Student: The target is a DUF2249 domain-containing protein from Hyphomicrobiales.

Target sequence: MEPALDAAGVAERVVDVRQIAPRLRHEMLLKLFDNLDSESSLQIMADHDPRPLRYQLETLHGARCGWSYLEQGPDLWRVRLRHLRS

Starting minibinder sequence: GLSPGERRRIIRALLRLFAPFIAEFFKDYRHARRAGASEREARRALRRQLIYLYELFDALAFRRGIPNLPRREALDAAEEFADEDGWWNAND

Backbone model:
């Protein structure tokens, strides 16, 4: 597994959520995000637009939630999640 | 960097963080075995879920100073954690 790189060229982990049963995905990803360090990031890969997750993260974290689409379907969606300093 | 003690503390903290999910994966394993799945089939399904948890686990470990947590080490730690809580054979 090759690591992805963020915009600064720093290694960034990629989490492919397509393999996890949907009932657990949101809870696991919310917990993951809650435990990221400030200014750290990760990518997620999904088979649909993860907008409900975006809404939950923005509700819980507000301006500290960085969300950038890297790929927007139709078959593959990639999003960079970042803990922003606020 | 990290001393062996520091490394172990980080790994165990991550296991506690994801404990509810690990418990659910072992519950699914037990249910599959009771429903007639072979040990091989049930373990394959369990490994699929644990490997995905490993991906999240590794992402957090990376930021905490463990840059390349070996998959075998993470799986062994999760299984030890499950043994401590009795999840292989727990009643549902």
């Amino acid at each position: 597994m090759e690591p992805a790189l963020d915009a600064a060229g720093v290694a960034e982990r990629v989490v492919d959520v397509r393999q996890i049963a949907p009932r657990l995905r949101h809870e696991m990803l919310l917990k993951l995000f809650d435990n990221l360090d400030s200014e750290s990031s990760l990518q997620i890969m999904a088979d649909h637009d993860p907008r409900p997750l975006r809404y939950q993260l923005e509700t819980l974290h507000g301006a500290r939630c960085g969300w950038s689409y890297l790929e927007q379907g139709p078959d593959l969606w990639r999003v960079r999640l970042r803990h922003l300093r606020s | 960097g990290l001393s062996p003690g520091e490394r172990r503390r980080i790994i165990r903290a991550l296991l506690r963080l994801f404990a509810p999910f690990i418990a659910e994966f072992f519950k699914d394993y037990r249910h599959a075995r009771r429903a007639g799945a072979s040990e091989r089939e049930a373990r394959r399904a369990l490994r699929r879920q644990l490997i995905y948890l490993y991906e999240l686990f590794d992402a957090l470990a990376f930021r905490r100073g463990i840059p390349n947590l070996p998959r075998r080490e993470a799986l062994d730690a999760a299984e030890e954690f499950a043994d401590e809580d009795g999840w292989w054979n727990a009643n549902d």

Tutor: All structures and binding outcomes discussed here are computed predictions, not measurements.

Student: What happens with Glu55Gln, in the binder's second helix?

Tutor: The starting design has no reliable placement on the target, so Glu55 has no contacts to compare. The edit is predicted to be beneficial, and this mutant becomes the parent sequence, on which further edits are made and judged. Gln55 rests against the target's Val15 and hydrogen bonds to the backbone of Asp16, both in a strand. A neutral amide can donate a hydrogen bond, and it probably sits more comfortably than a carboxylate beside an acidic residue.

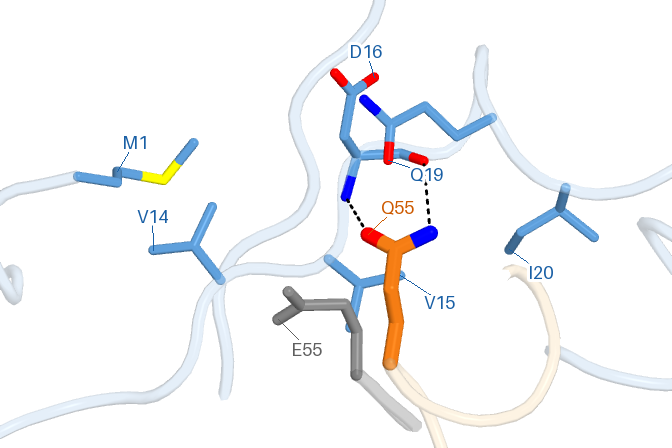
Glu55Gln, with the old side chain in gray, the new one in orange, and target residues including Val15 and Asp16 in blue. The close-ups each come from a single predicted structure, whose polar contacts are dashed; only those that persist from model to model count as bonds in the text.

Student: And Asp58Val, a turn along that helix?

Tutor: Asp58 lies against the target's Arg13 and forms a salt bridge with it. Valine is predicted to be strongly deleterious, so aspartate stays. The mutant cannot be placed with confidence, which suggests that the charge pair helps anchor the binder.

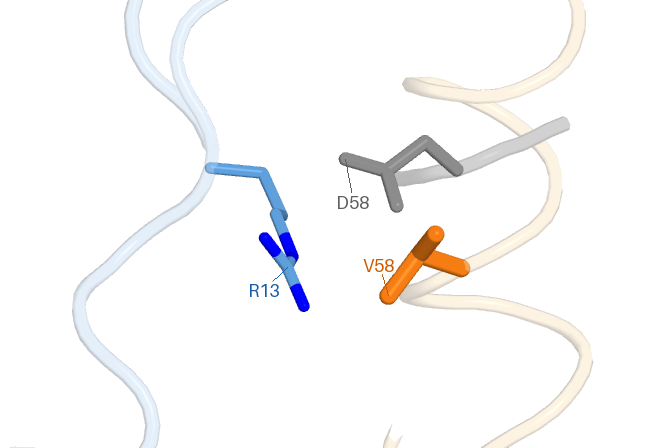
Asp58Val beside the target's Arg13.

Student: What about Phe21Asp, in the first helix?

Tutor: Phe21 covers Glu27, Met28 and Lys31 on a target helix. The prediction for aspartate is deleterious, and it is not kept. Asp21 makes a salt bridge with Lys31 but also sits near the negative Glu27. That repulsion and the lost ring packing probably outweigh the new pairing.

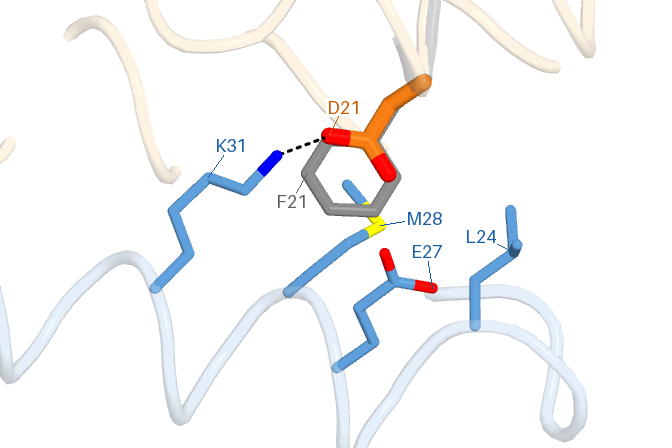
Phe21Asp with the target's Leu24, Glu27, Met28 and Lys31.

Student: How does Phe21Val fare?

Tutor: It takes the same ring away from the target's Glu27, Met28 and Lys31. It too is predicted to be deleterious, so Phe21 remains. No dependable binding arrangement emerges. Since a small charged residue and a small nonpolar one both fall short, the site seems to need a broad hydrophobic side chain.

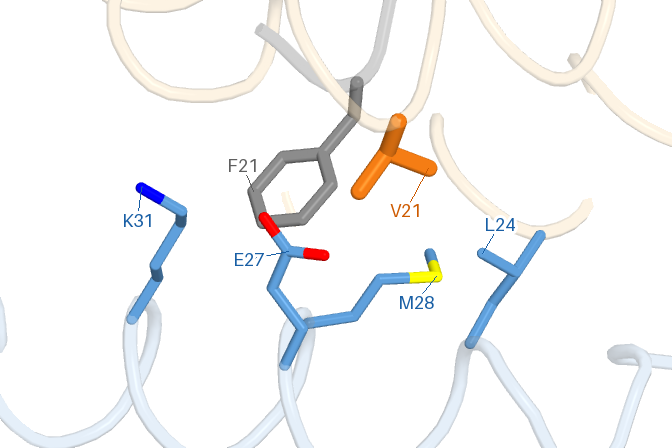
Phe21Val with the target's Leu24, Glu27, Met28 and Lys31.

Student: What does Phe62Pro do?

Tutor: Phe62, at the end of the second helix, touches the target's Ala11 and Arg13. Proline is predicted to be strongly beneficial and enters the parent sequence. Pro62 meets Val10 in a target loop. Elsewhere, binder Glu24 gains a salt bridge with target Arg23 and contact with Leu24, and binder Tyr52 hydrogen bonds to the backbone of target Arg25. Binder Tyr52 and Leu53 lose their packing against target Gln19 and Met28, respectively. Proline often disrupts helices, but at this helix end it may let the whole binder settle differently.

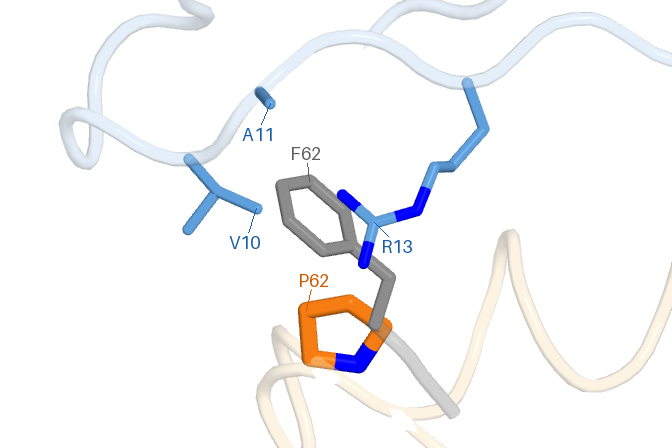
Phe62Pro near the target's Val10, Ala11 and Arg13.

Student: And Leu56Met, within the second helix?

Tutor: Leu56 nestles among the target's Val15, Met28 and Leu32. The swap is predicted to be neutral, and leucine is retained. Met56 has the same partners, while binder Tyr52, Leu53 and Ala59 pick up contacts with target Arg25, Met28 and Leu32, respectively. Either side chain apparently fills this hydrophobic patch adequately.

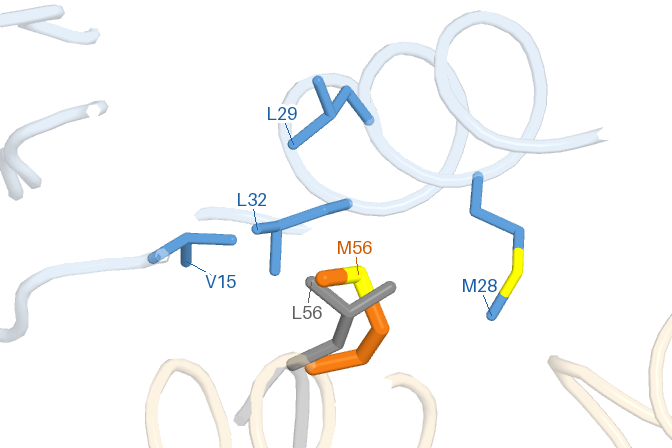
Leu56Met among the target's Val15, Met28, Leu29 and Leu32.

Student: What comes of Gln55His?

Tutor: Gln55 now touches the target's Val15 and Asp16, still hydrogen bonding to the latter's backbone. A strongly deleterious effect is predicted, so glutamine stays. His55 bonds to target Gln19 instead, and binder Tyr52 loses both its bond to target Arg25 and its contact with Met28. The rigid ring probably cannot reproduce glutamine's reach to the strand.

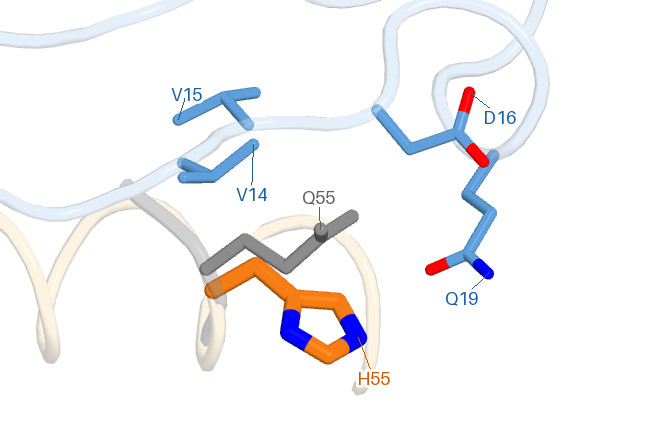
Gln55His with the target's Val15, Asp16 and Gln19.

Student: How about Asp28Asn, in the first helix?

Tutor: Asp28 forms a salt bridge with the target's Arg23. This mutant is predicted to be deleterious and is set aside. Asn28 finds no lasting partner. Binder Glu24 also loses contact with target Leu24, and binder Tyr52 its bond to target Arg25, although binder Arg63 gains a salt bridge with target Asp37. Asparagine is nearly the size of aspartate, so the missing charge is the likely cause.

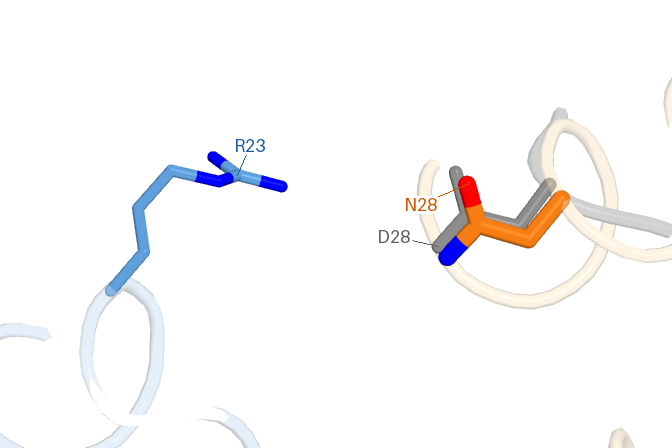
Asp28Asn beside the target's Arg23.

Student: What about Asp85Arg, in the third helix?

Tutor: Asp85 makes no consistent contact with the target. Reversing its charge is predicted to be beneficial, and the edit joins the parent sequence. Arg85 has no consistent partner either, though binder Tyr52 now leans on target Arg25. The contacts do not explain the gain; an effect on overall charge or on the binder's own fold is possible.

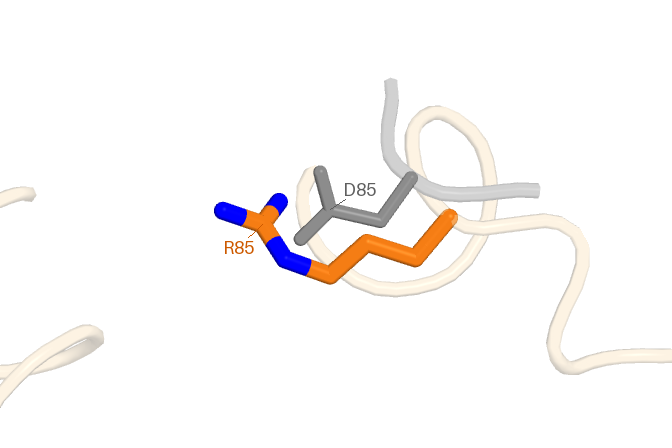
Asp85Arg, with no target residue near enough to show.

Student: And Leu53Phe, in the second helix?

Tutor: Leu53 only grazes the target's Met28. Phenylalanine is predicted to be deleterious, so leucine remains. The ring does pack against Met28, and binder Leu17 and Tyr52 gain contacts with target Lys31 and Gln19, respectively. However, binder Phe25 loses Met28, and Tyr52 loses target Val15 and Val17. The added bulk seems to displace its neighbors.

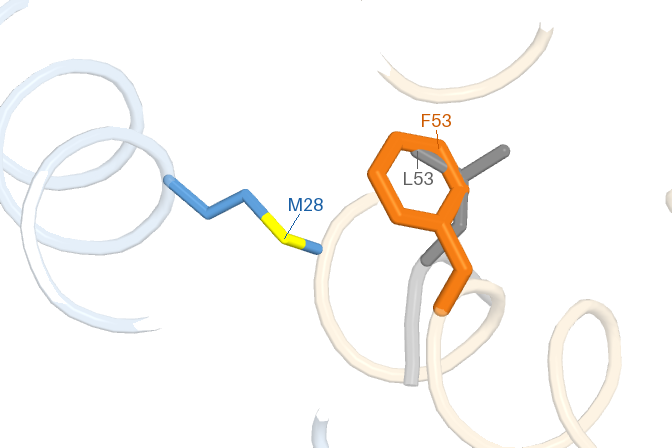
Leu53Phe beside the target's Met28.

Student: What does Arg63Gln do, in the loop after that helix?

Tutor: Arg63 forms a salt bridge with the target's Asp6, touches Asp37 and hydrogen bonds to Ser40. The predicted effect is neutral, leaving the parent sequence unchanged. Gln63 bonds to the backbone of target Asn35 and Asp37 and rests against Leu36 and Asp37, while binder Ala59 reaches target Leu32. These contacts plausibly offset the lost charge pair.

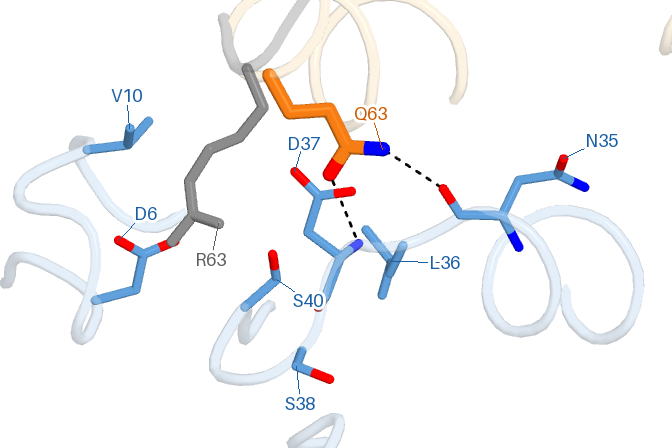
Arg63Gln with the target's Asp6, Asn35, Leu36, Asp37 and Ser40.

Student: And Pro67Trp, farther along the loop?

Tutor: Pro67 hydrogen bonds through its backbone to the target's Arg13. Tryptophan is predicted to be deleterious and is not adopted. It keeps that bond and adds contact with target Val10, so the contacts leave the result unexplained. Perhaps the loop accommodates such a large ring poorly.

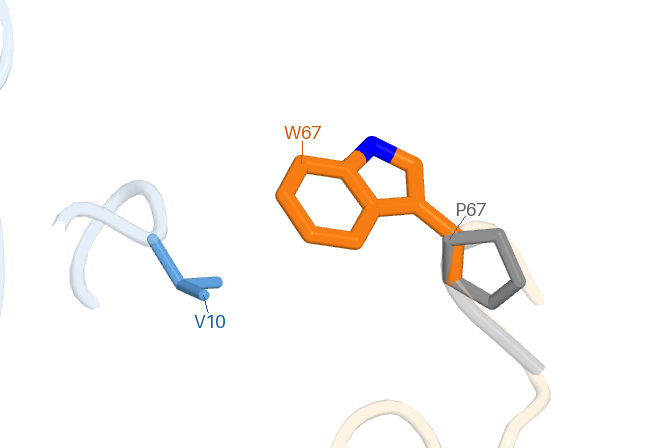
Pro67Trp near the target's Val10.

Student: What happens with Tyr52Ala, in the second helix?

Tutor: Tyr52 touches the target's Val15, Val17, Ile20, Arg25 and Met28, and hydrogen bonds to the Arg25 backbone. Alanine is predicted to be beneficial, making this mutant the parent sequence. Ala52 touches only Ile20. Binder Gln49 gains a hydrogen bond to the backbone of target Ala21, and the backbone of binder Leu17 gains one to target Lys31. Binder Gln55 loses its packing against target Asp16, and binder Arg63 its bond to target Ser40. Removing the ring may let the helices seat better: a side chain with many contacts is not necessarily the best fit.

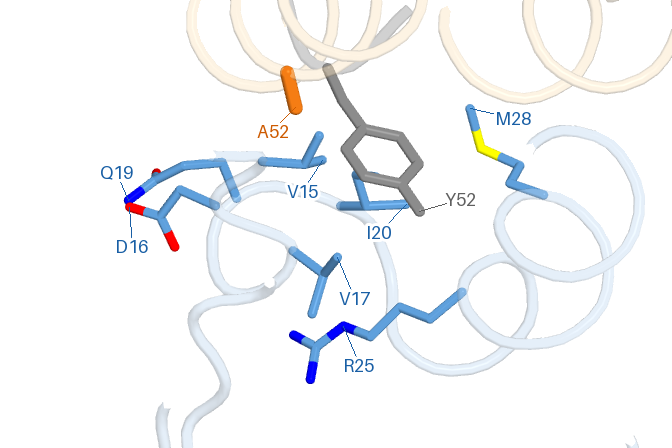
Tyr52Ala with the target's Val15, Val17, Ile20, Arg25 and Met28.

Student: How does Arg63Tyr fare?

Tutor: In the current parent sequence, Arg63 lies against the target's Asp37 and forms a salt bridge with it. Tyrosine is predicted to be neutral, so arginine stays. Tyr63 hydrogen bonds to target Asp6 and touches Asp6, Val10, Asp37 and Ser40. As with glutamine, a different set of contacts seems to serve equally well.

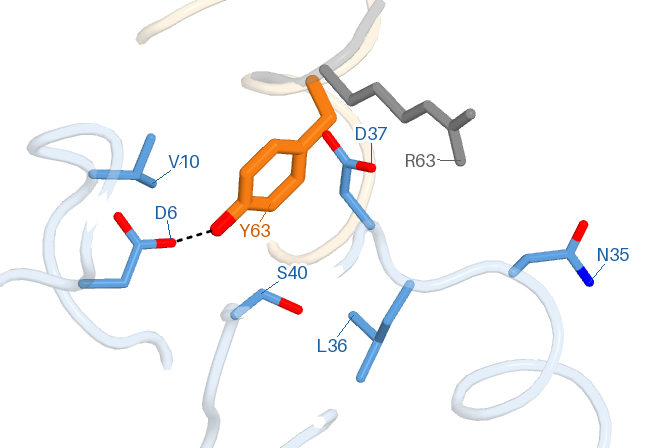
Arg63Tyr with the target's Asp6, Val10, Asp37 and Ser40.

Student: And Ala59Thr, in the second helix?

Tutor: Ala59 sits against the target's Arg13. The prediction is neutral, and alanine is kept. Thr59 holds that contact and also reaches target Leu42. There appears to be room for a slightly larger side chain, but little reward for filling it.

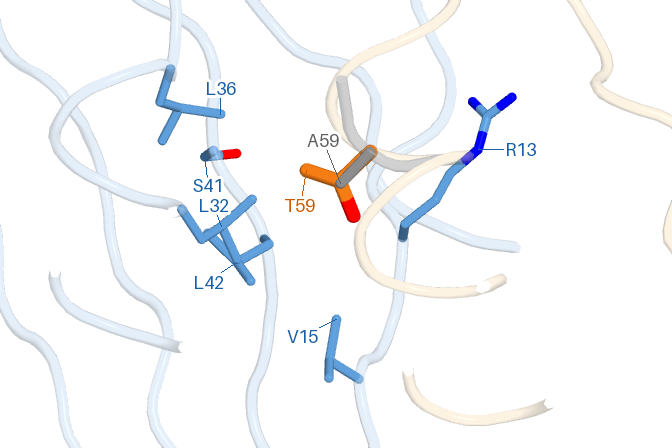
Ala59Thr with target residues including Arg13 and Leu42.

Student: What about Pro67Glu?

Tutor: Pro67 still makes its backbone hydrogen bond to the target's Arg13. Glutamate is predicted to be neutral and is not carried forward. The bond persists, as it needs no particular side chain. Proline's rigidity thus seems dispensable, which fits bulk being the trouble with tryptophan.

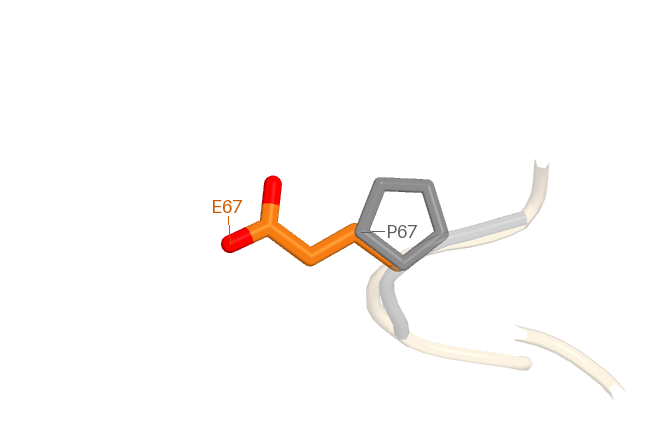
Pro67Glu, with no target residue near enough to show.

Student: Which design ranks best overall?

Tutor: The one combining Tyr52Ala, Glu55Gln, Phe62Pro and Asp85Arg. It ranks far above the start, and its interface is predicted with confidence.

Its sequence: GLSPGERRRIIRALLRLFAPFIAEFFKDYRHARRAGASEREARRALRRQLIALYQLFDALAPRRGIPNLPRREALDAAEEFADERGWWNAND

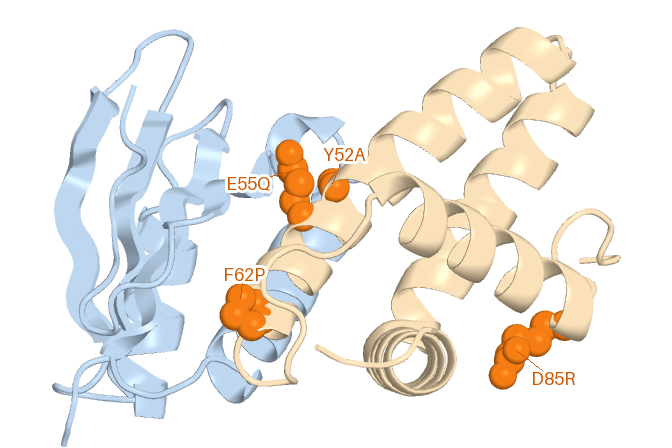
The whole complex, with the target in pale blue, the binder in pale orange and side chains that differ from the start as orange spheres.

Student: So what does this target want from a binder?

Tutor: The predictions favor a hydrophobic center flanked by charge pairs. Binder Phe21 supplies a broad ring against the target helix, and position 56 takes leucine or methionine against target Val15, Met28 and Leu32. Binder Leu17, Phe18, Phe25 and Leu60 extend that surface, though no edit tests them. At the flanks, acidic residues are favored: binder Asp58 for target Arg13, and binder Asp28, alongside Glu24, for target Arg23. Binder position 55 does best with glutamine, which reaches the backbone of target Asp16.

Elsewhere on the binder, the predictions favor a small residue at 52, proline at 62 and, for unclear reasons, arginine at 85, while 59 and 63 tolerate the alternatives tried. They disfavor removing the charge at 28 or 58, shrinking Phe21, placing glutamate or histidine at 55, and adding large aromatic rings at 53 or 67.